# Interface substitutions in a minibinder against a YdhG-like protein

The starting design was a helical minibinder of 67 residues, modelled against a YdhG-like domain-containing protein from Bacteroidota.

Target sequence: MSISDYFLKQDEQRRSLMHAMHELIIKNDPTVTAAIGSMMGKEMIIYNDRGAFKYALAAVKDYMSLHLMPIYVDSKLRIRYMELLPGARFQKGCINFKDETAMPLQIVANLISDCSKIDMVAIREDYLKNKKKK

Starting design: SDDDFDGLDDAAQYLIAKYPEFVAAGGTKEEFMKLAVRILRRAARKNGLSQKDVDEAKDFVEFMISQ

Computed backbone of the complex, before any changes:
Amino acid sequence: MSISDYFLKQDEQRRSLMHAMHELIIKNDPTVTAAIGSMMGKEMIIYNDRGAFKYALAAVKDYMSLHLMPIYVDSKLRIRYMELLPGARFQKGCINFKDETAMPLQIVANLISDCSKIDMVAIREDYLKNKKKK
Amino acid sequence: SDDDFDGLDDAAQYLIAKYPEFVAAGGTKEEFMKLAVRILRRAARKNGLSQKDVDEAKDFVEFMISQ
């Protein structure tokens, strides 16, 4: 399945918003590569920075979800954007939203730009080194 | 319990959120991960997911609670 096929599976309103989110991610964090993948048994658009998982974008039955490793590892960043995106539902590393009113595109662009400054490769490598495991 | 979760992602988010309480009660990361694996396996079985999916979720939870 291609990323375009994933968008075509969505209804018209979701399709436009999912595509806008995707474009914001690749524009504002140009180090990531996007592909369709499976995470925890769910099909998603996966954004990796040199092999390290950084973002994911998914549509499920009742909402869409943007997963951002940067807001999990940086609580100040998460808290700031919880205040700026009050129409969305935040989990520690995810933003769940139903429509574009929850996700104003300029605010989301700023969020991804701020997330781009966080080096998930370095964080993952440091974690694996400290774990001293296979 | 009665199929606590409708997916591995829901189970993983629950576990990540629960970890601080577990530590505050005197638990260790190692003890938590043993419990976490059991919960993740149950969620995977309920949803027809593989051991590879469980291992992926386990690694994700362990990474997240270590940050």

The binder sat on the target mainly through helices 1 and 3. Its L8, A12, A57 and F60 gathered around M40 in a target loop, while its E56 hydrogen-bonded to that methionine's backbone and its D9 paired with target K42. Farther along, binder F63, M64 and the chain's end lay against a helical surface that included target M69, Y72 and Y127. All structures and effects described here came from computation, and none was measured by experiment.

## Around target M40 and M69

Trial 1 combined L8V in helix 1 with F63Y in helix 3, and the pair was predicted to be strongly deleterious. Binder L8 had rested on target M40, and binder F63 on target M69, M120, R124 and Y127. The variant could not be placed reliably on the target. Valine shortens a hydrophobic side chain and tyrosine adds a hydroxyl that is costly to bury, but either or both could have been responsible.

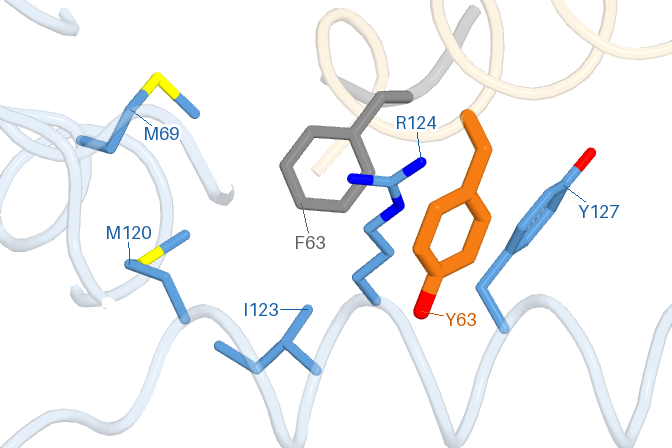
Binder F63Y is shown with the old side chain in gray, the new one in orange, and target M69, M120, I123, R124 and Y127 in blue. Throughout, dashed lines are the polar contacts of just the one model drawn; the text goes by what most predictions agree on, which may be fewer bonds.

In trial 2, A12M lowered predicted affinity sharply. The alanine in helix 1 had lain directly against target M40, and with methionine no dependable binding mode emerged. A plausible reading was that the target's side chain already filled this space, leaving little room for a longer partner.

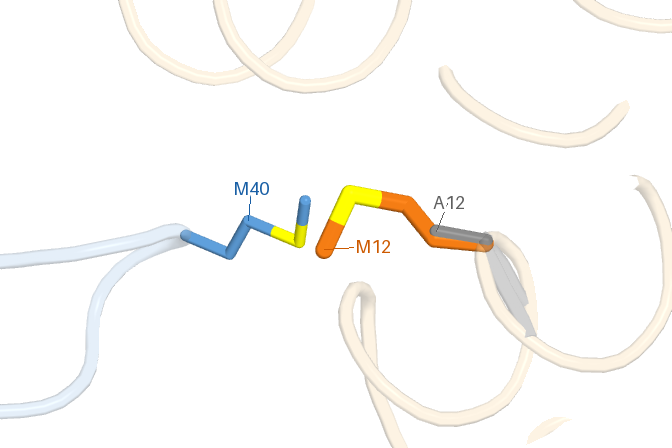
Binder A12M is shown beside target M40, with the variant laid onto the earlier design's pose.

A57L, in trial 3, was also expected to hurt badly. This alanine had met target M40 from helix 3, and the leucine variant had no well-defined position on the target. Crowding was again a likely cause, since a small residue can be what allows a helix to approach closely.

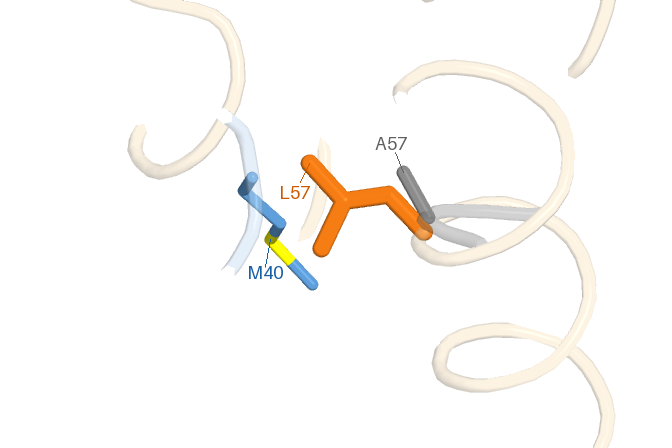
Binder A57L is superimposed on the earlier design's pose, next to target M40.

Trial 4 made M64L in helix 3, with a large decrease in predicted affinity. The methionine had contacted target M69 and Y72, and its backbone had hydrogen-bonded to that tyrosine. Leucine is similarly hydrophobic but branched and less flexible. The modelled complex was too uncertain to show why the starting design tolerated it so poorly.

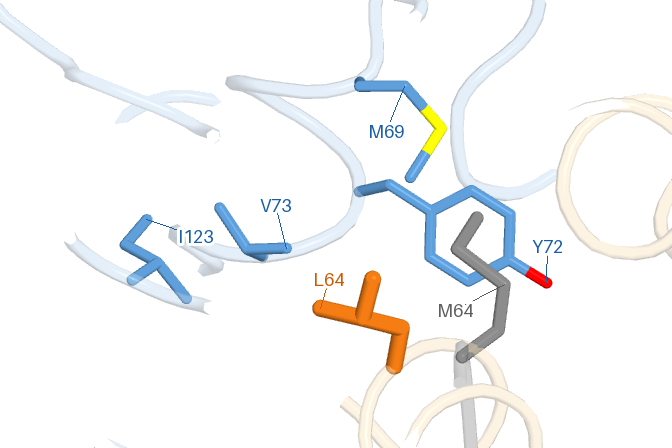
Binder M64L is shown among target M69, Y72, V73 and I123.

The E56N substitution of trial 5 was predicted to be highly deleterious. Glutamate had reached from helix 3 to the backbone of target M40, and the shorter, neutral asparagine may have been unable to keep that hydrogen bond. No trustworthy arrangement was obtained to check this. The starting design remained the best design so far.

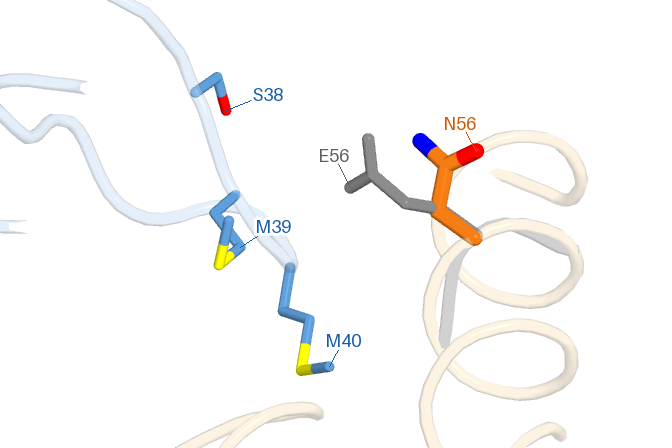
Binder E56N is overlaid on the earlier design's pose, near target S38, M39 and M40.

## The strands beside target K42

In trial 6, D9W was predicted to be beneficial. The aspartate in helix 1 had formed a salt bridge with target K42. Tryptophan still touched that lysine, spread across target M39, M40, M44 and H67, and hydrogen-bonded to the histidine. Burying a broad ring among flexible methionines apparently outweighed the loss of both the salt bridge and the contact between binder L49 and target G41. D9W was carried forward.

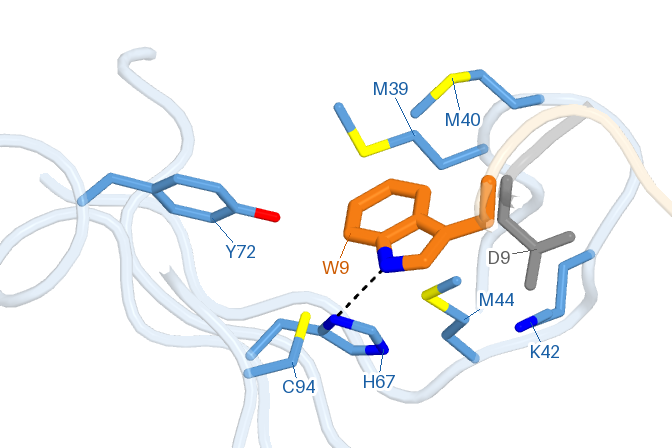
Binder D9W is shown with target M39, M40, K42, M44, H67, Y72 and C94.

## The helical surface around target Y72 and Y127

Trial 7 introduced Q67L at the binder's last residue, and predicted affinity increased greatly. In the best design so far, the glutamine had leaned on target V73, whereas leucine settled against target Y72 and I123. An aromatic ring and an aliphatic side chain offer a largely nonpolar surface, which probably suited leucine better than an amide. Q67L was kept alongside D9W.

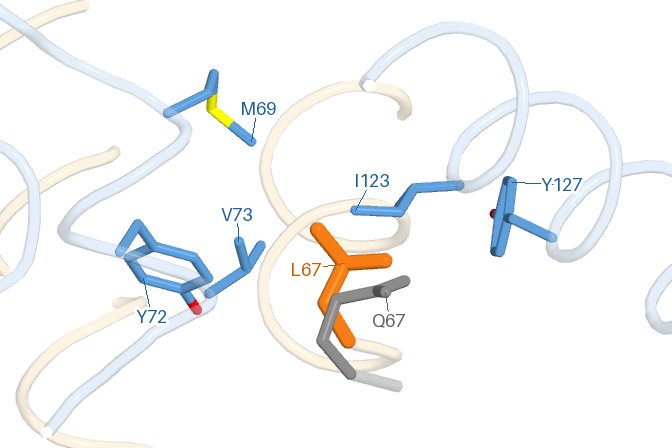
Binder Q67L is shown near target M69, Y72, V73, I123 and Y127.

F63V followed in trial 8 and was expected to hurt considerably. The phenylalanine in helix 3 had spanned target M69 and Y127, but valine reached only the tyrosine. Binder L67 also lost target I123, and binder W9 lost target K42. Valine seemed too short to bridge this surface, and its branching near the backbone is generally less favorable in a helix.

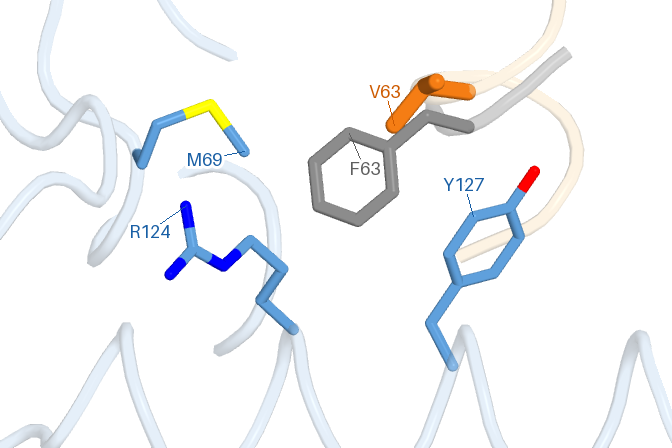
Binder F63V is shown facing target M69, R124 and Y127.

Trial 9 paired E30A with L67Q, and predicted affinity fell steeply. Binder position 30, in helix 2, had no consistent contact with the target in either form. The restored glutamine traded target Y72 and I123 for V73, and the backbone of binder M64 lost its hydrogen bond to target Y72. New packing by binder W9, F60 and F63 did not compensate. Given trial 7, the reversal at position 67 was the likelier cause, although an effect of E30A could not be excluded.

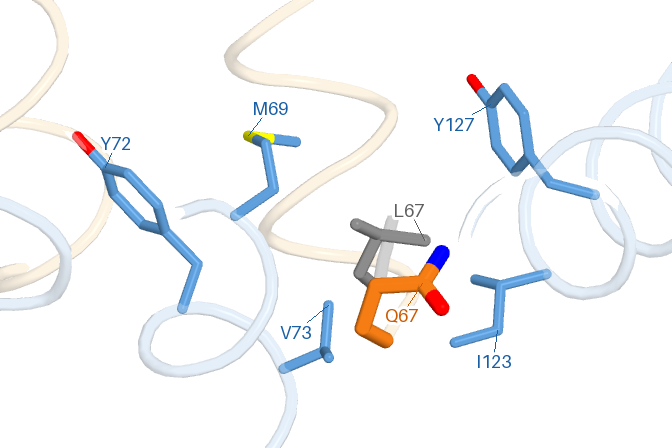
Binder L67Q is shown with target M69, Y72, V73, I123 and Y127.

## Either side of target M39 and M40

Trial 10 tested F60A, which was predicted to be very deleterious. From helix 3, the ring had packed against target M39, M40 and F53, while alanine only grazed M40. The binder shifted, and its F63 came away from target M69. The phenylalanine thus appeared both to fill a hydrophobic space and to help position the helix.

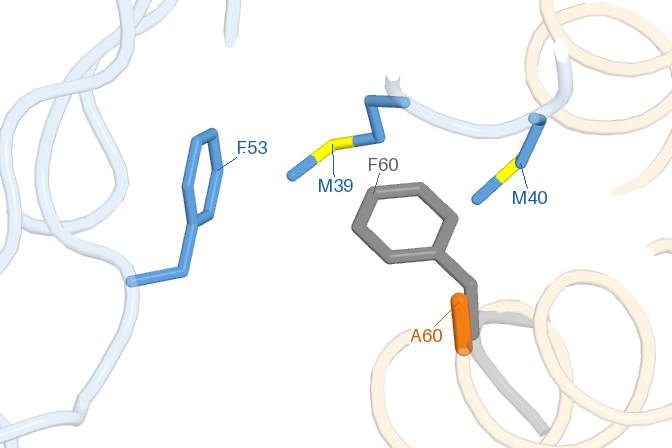
Binder F60A is shown against target M39, M40 and F53.

Together, W9N and F63W in trial 11 caused a large drop in predicted affinity. Asparagine gave up the broad packing at binder position 9 and merely brushed target M40, H67 and C94. The new tryptophan at binder position 63 kept target M69 and Y127 and added M120 and R124. Elsewhere, binder F60 gained target M69 and binder D53 lost target M40. Removal of the ring at position 9 was a plausible explanation, but neither substitution was tested alone.

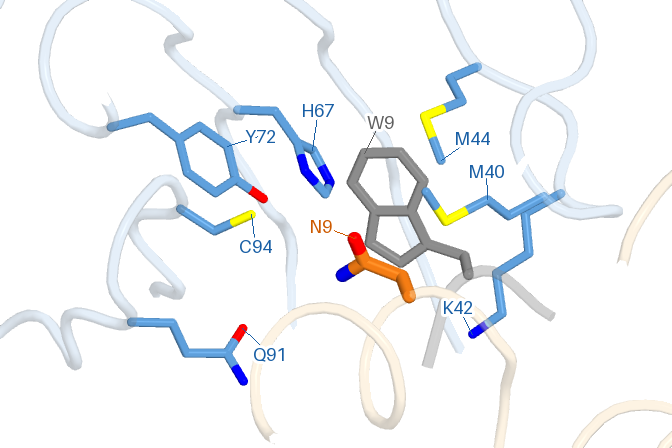
Binder W9N is shown among target M40, K42, M44, H67, Y72, Q91 and C94.

In trial 12, E56D was expected to hurt. Glutamate had both packed against target M40 and bonded to its backbone, whereas aspartate hardly reached it. Contacts from binder A12 to target M40 and from binder F63 to target M69 also disappeared. Because the charge was unchanged, the result pointed to side-chain length, in agreement with the earlier asparagine variant.

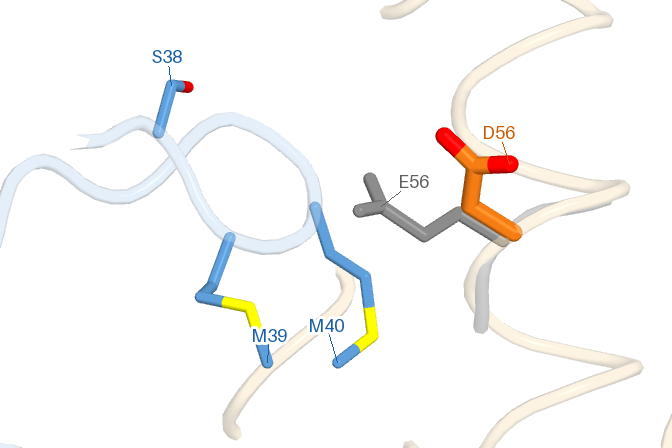
Binder E56D is shown beside target S38, M39 and M40.

## The patch from target Q91 to C94

Q13R, in trial 13, decreased predicted affinity substantially. The glutamine in helix 1 had made only glancing contact with target H67, Q91 and C94. Arginine hydrogen-bonded to target Y63, Q91 and N96 and lay against Q91 and C94. However, binder D53 lost its packing on target M40, and binder E56 lost its bond to that residue's backbone. Accommodating the long, charged side chain may have disturbed the hold on this loop, at a cost the new bonds did not repay.

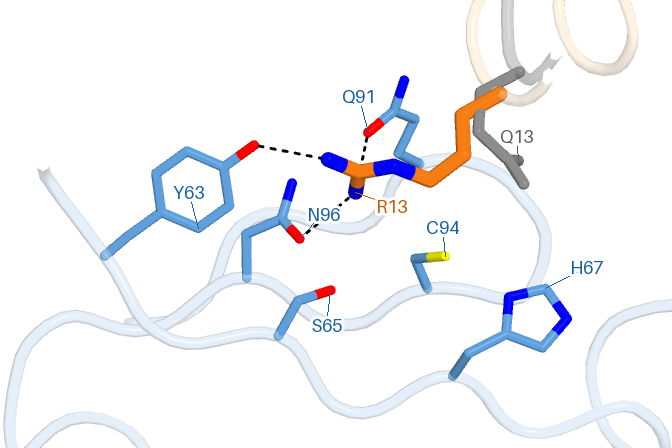
Binder Q13R is shown with target Y63, S65, H67, Q91, C94 and N96.

Trial 14 made Q13D at the same position and was predicted to be beneficial. Where glutamine had scarcely engaged, aspartate hydrogen-bonded to target Y72 and the backbone of target K92 and G93, and packed against Y72, Q91, K92 and C94. A short carboxylate is well suited to accepting bonds from a loop's backbone amides, which may explain the gain.

Nearby, binder D10 gained a hydrogen bond to target Q91, while binder W9 bonded to the backbone of target M39 and reached target F53. Binder F60 lost target M39 and F53, and binder M64 lost its backbone bond to target Y72. Q13D joined D9W and Q67L in the best design so far.

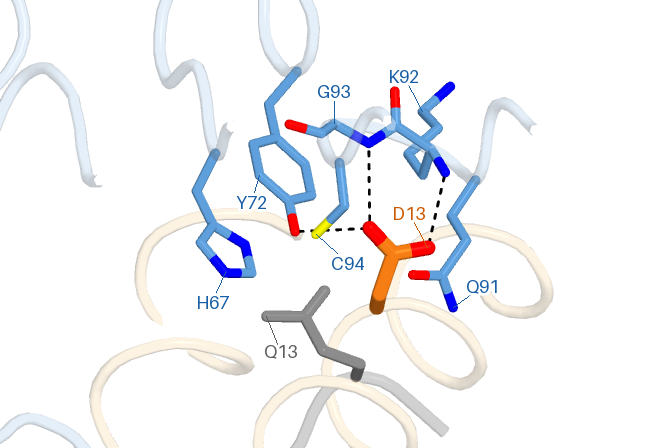
Binder Q13D is shown near target H67, Y72, Q91, K92, G93 and C94.

## Contacts with target G41 and Y72

The D53H substitution in trial 15 was predicted to be about neutral. Like the aspartate in helix 3, histidine lay against target M40 and G41, but it lacked the hydrogen bond to the glycine's backbone. Binder A12 and E56 also stopped packing against target M40. The contacts did not explain why these losses cost so little. The aspartate was retained.

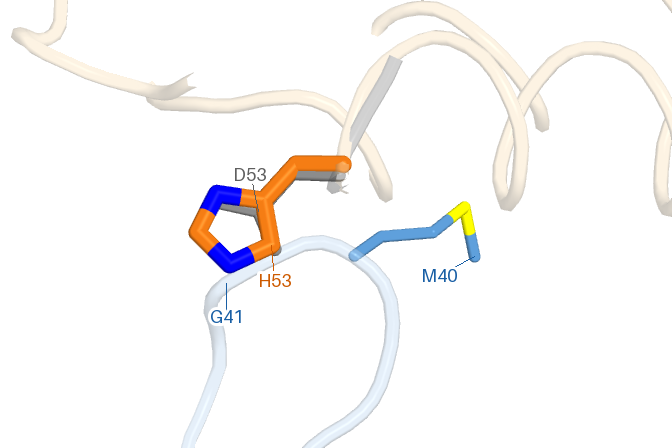
Binder D53H is shown next to target M40 and G41.

Trial 16 combined D13N with M64L, and predicted affinity increased. Asparagine kept the hydrogen bond to target Y72 and the packing on Y72, Q91 and K92, but left C94 and bonded to the backbone of target Q91 instead of K92 and G93. Leucine touched both target M69 and Y72, where methionine had by then touched only Y72. Binder W9, I16 and F60 gained target C94, K92 and M39, respectively, while binder A12 and E56 lost their packing on target M40.

Both substitutions were kept, and neither could be credited separately. M64L alone had been strongly deleterious in the prediction for the starting design, so its effect probably depended on the surrounding residues.

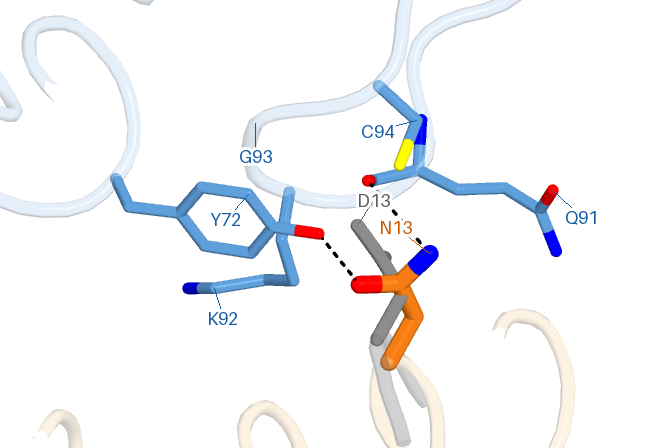
Binder D13N is shown with target Y72, Q91, K92, G93 and C94.

## The whole interface

The best design overall came from trial 16. It carried D9W, Q13N, M64L and Q67L relative to the start, with a confidently modelled interface and much higher predicted affinity.

Final design: SDDDFDGLWDAANYLIAKYPEFVAAGGTKEEFMKLAVRILRRAARKNGLSQKDVDEAKDFVEFLISL

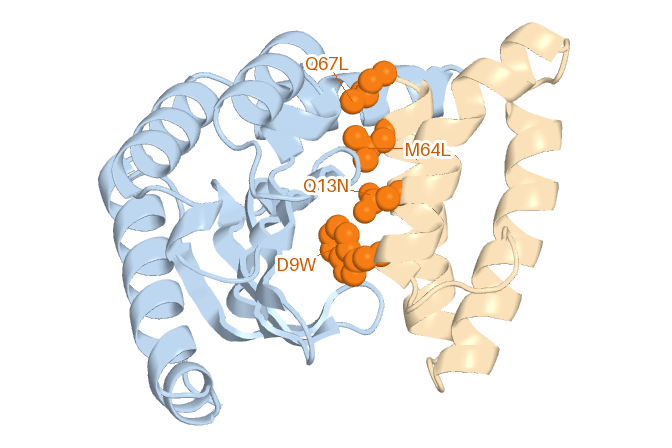
The whole final complex is shown with the target in pale blue, the binder in pale orange and the side chains that differ from the start as orange spheres.

The predictions favored a binder that enclosed the target's M39 and M40 region with aromatic rings, namely tryptophan at position 9 and phenylalanine at 60, and used the reach of glutamate at 56 to bond to the loop backbone. At binder position 13, they favored a short polar side chain, aspartate or asparagine, facing target Y72 and the backbone around target K92. On the target's helical surface, the preference was for nonpolar packing from phenylalanine at binder position 63 and leucine at 67. Leucine at 64 was favored only in company with asparagine at 13 and the other retained substitutions.

The changes to avoid, according to the predictions, were added bulk at binder positions 12 and 57, small replacements for the rings at 9, 60 and 63, a shorter side chain at 56, arginine at 13 and a return to glutamine at 67.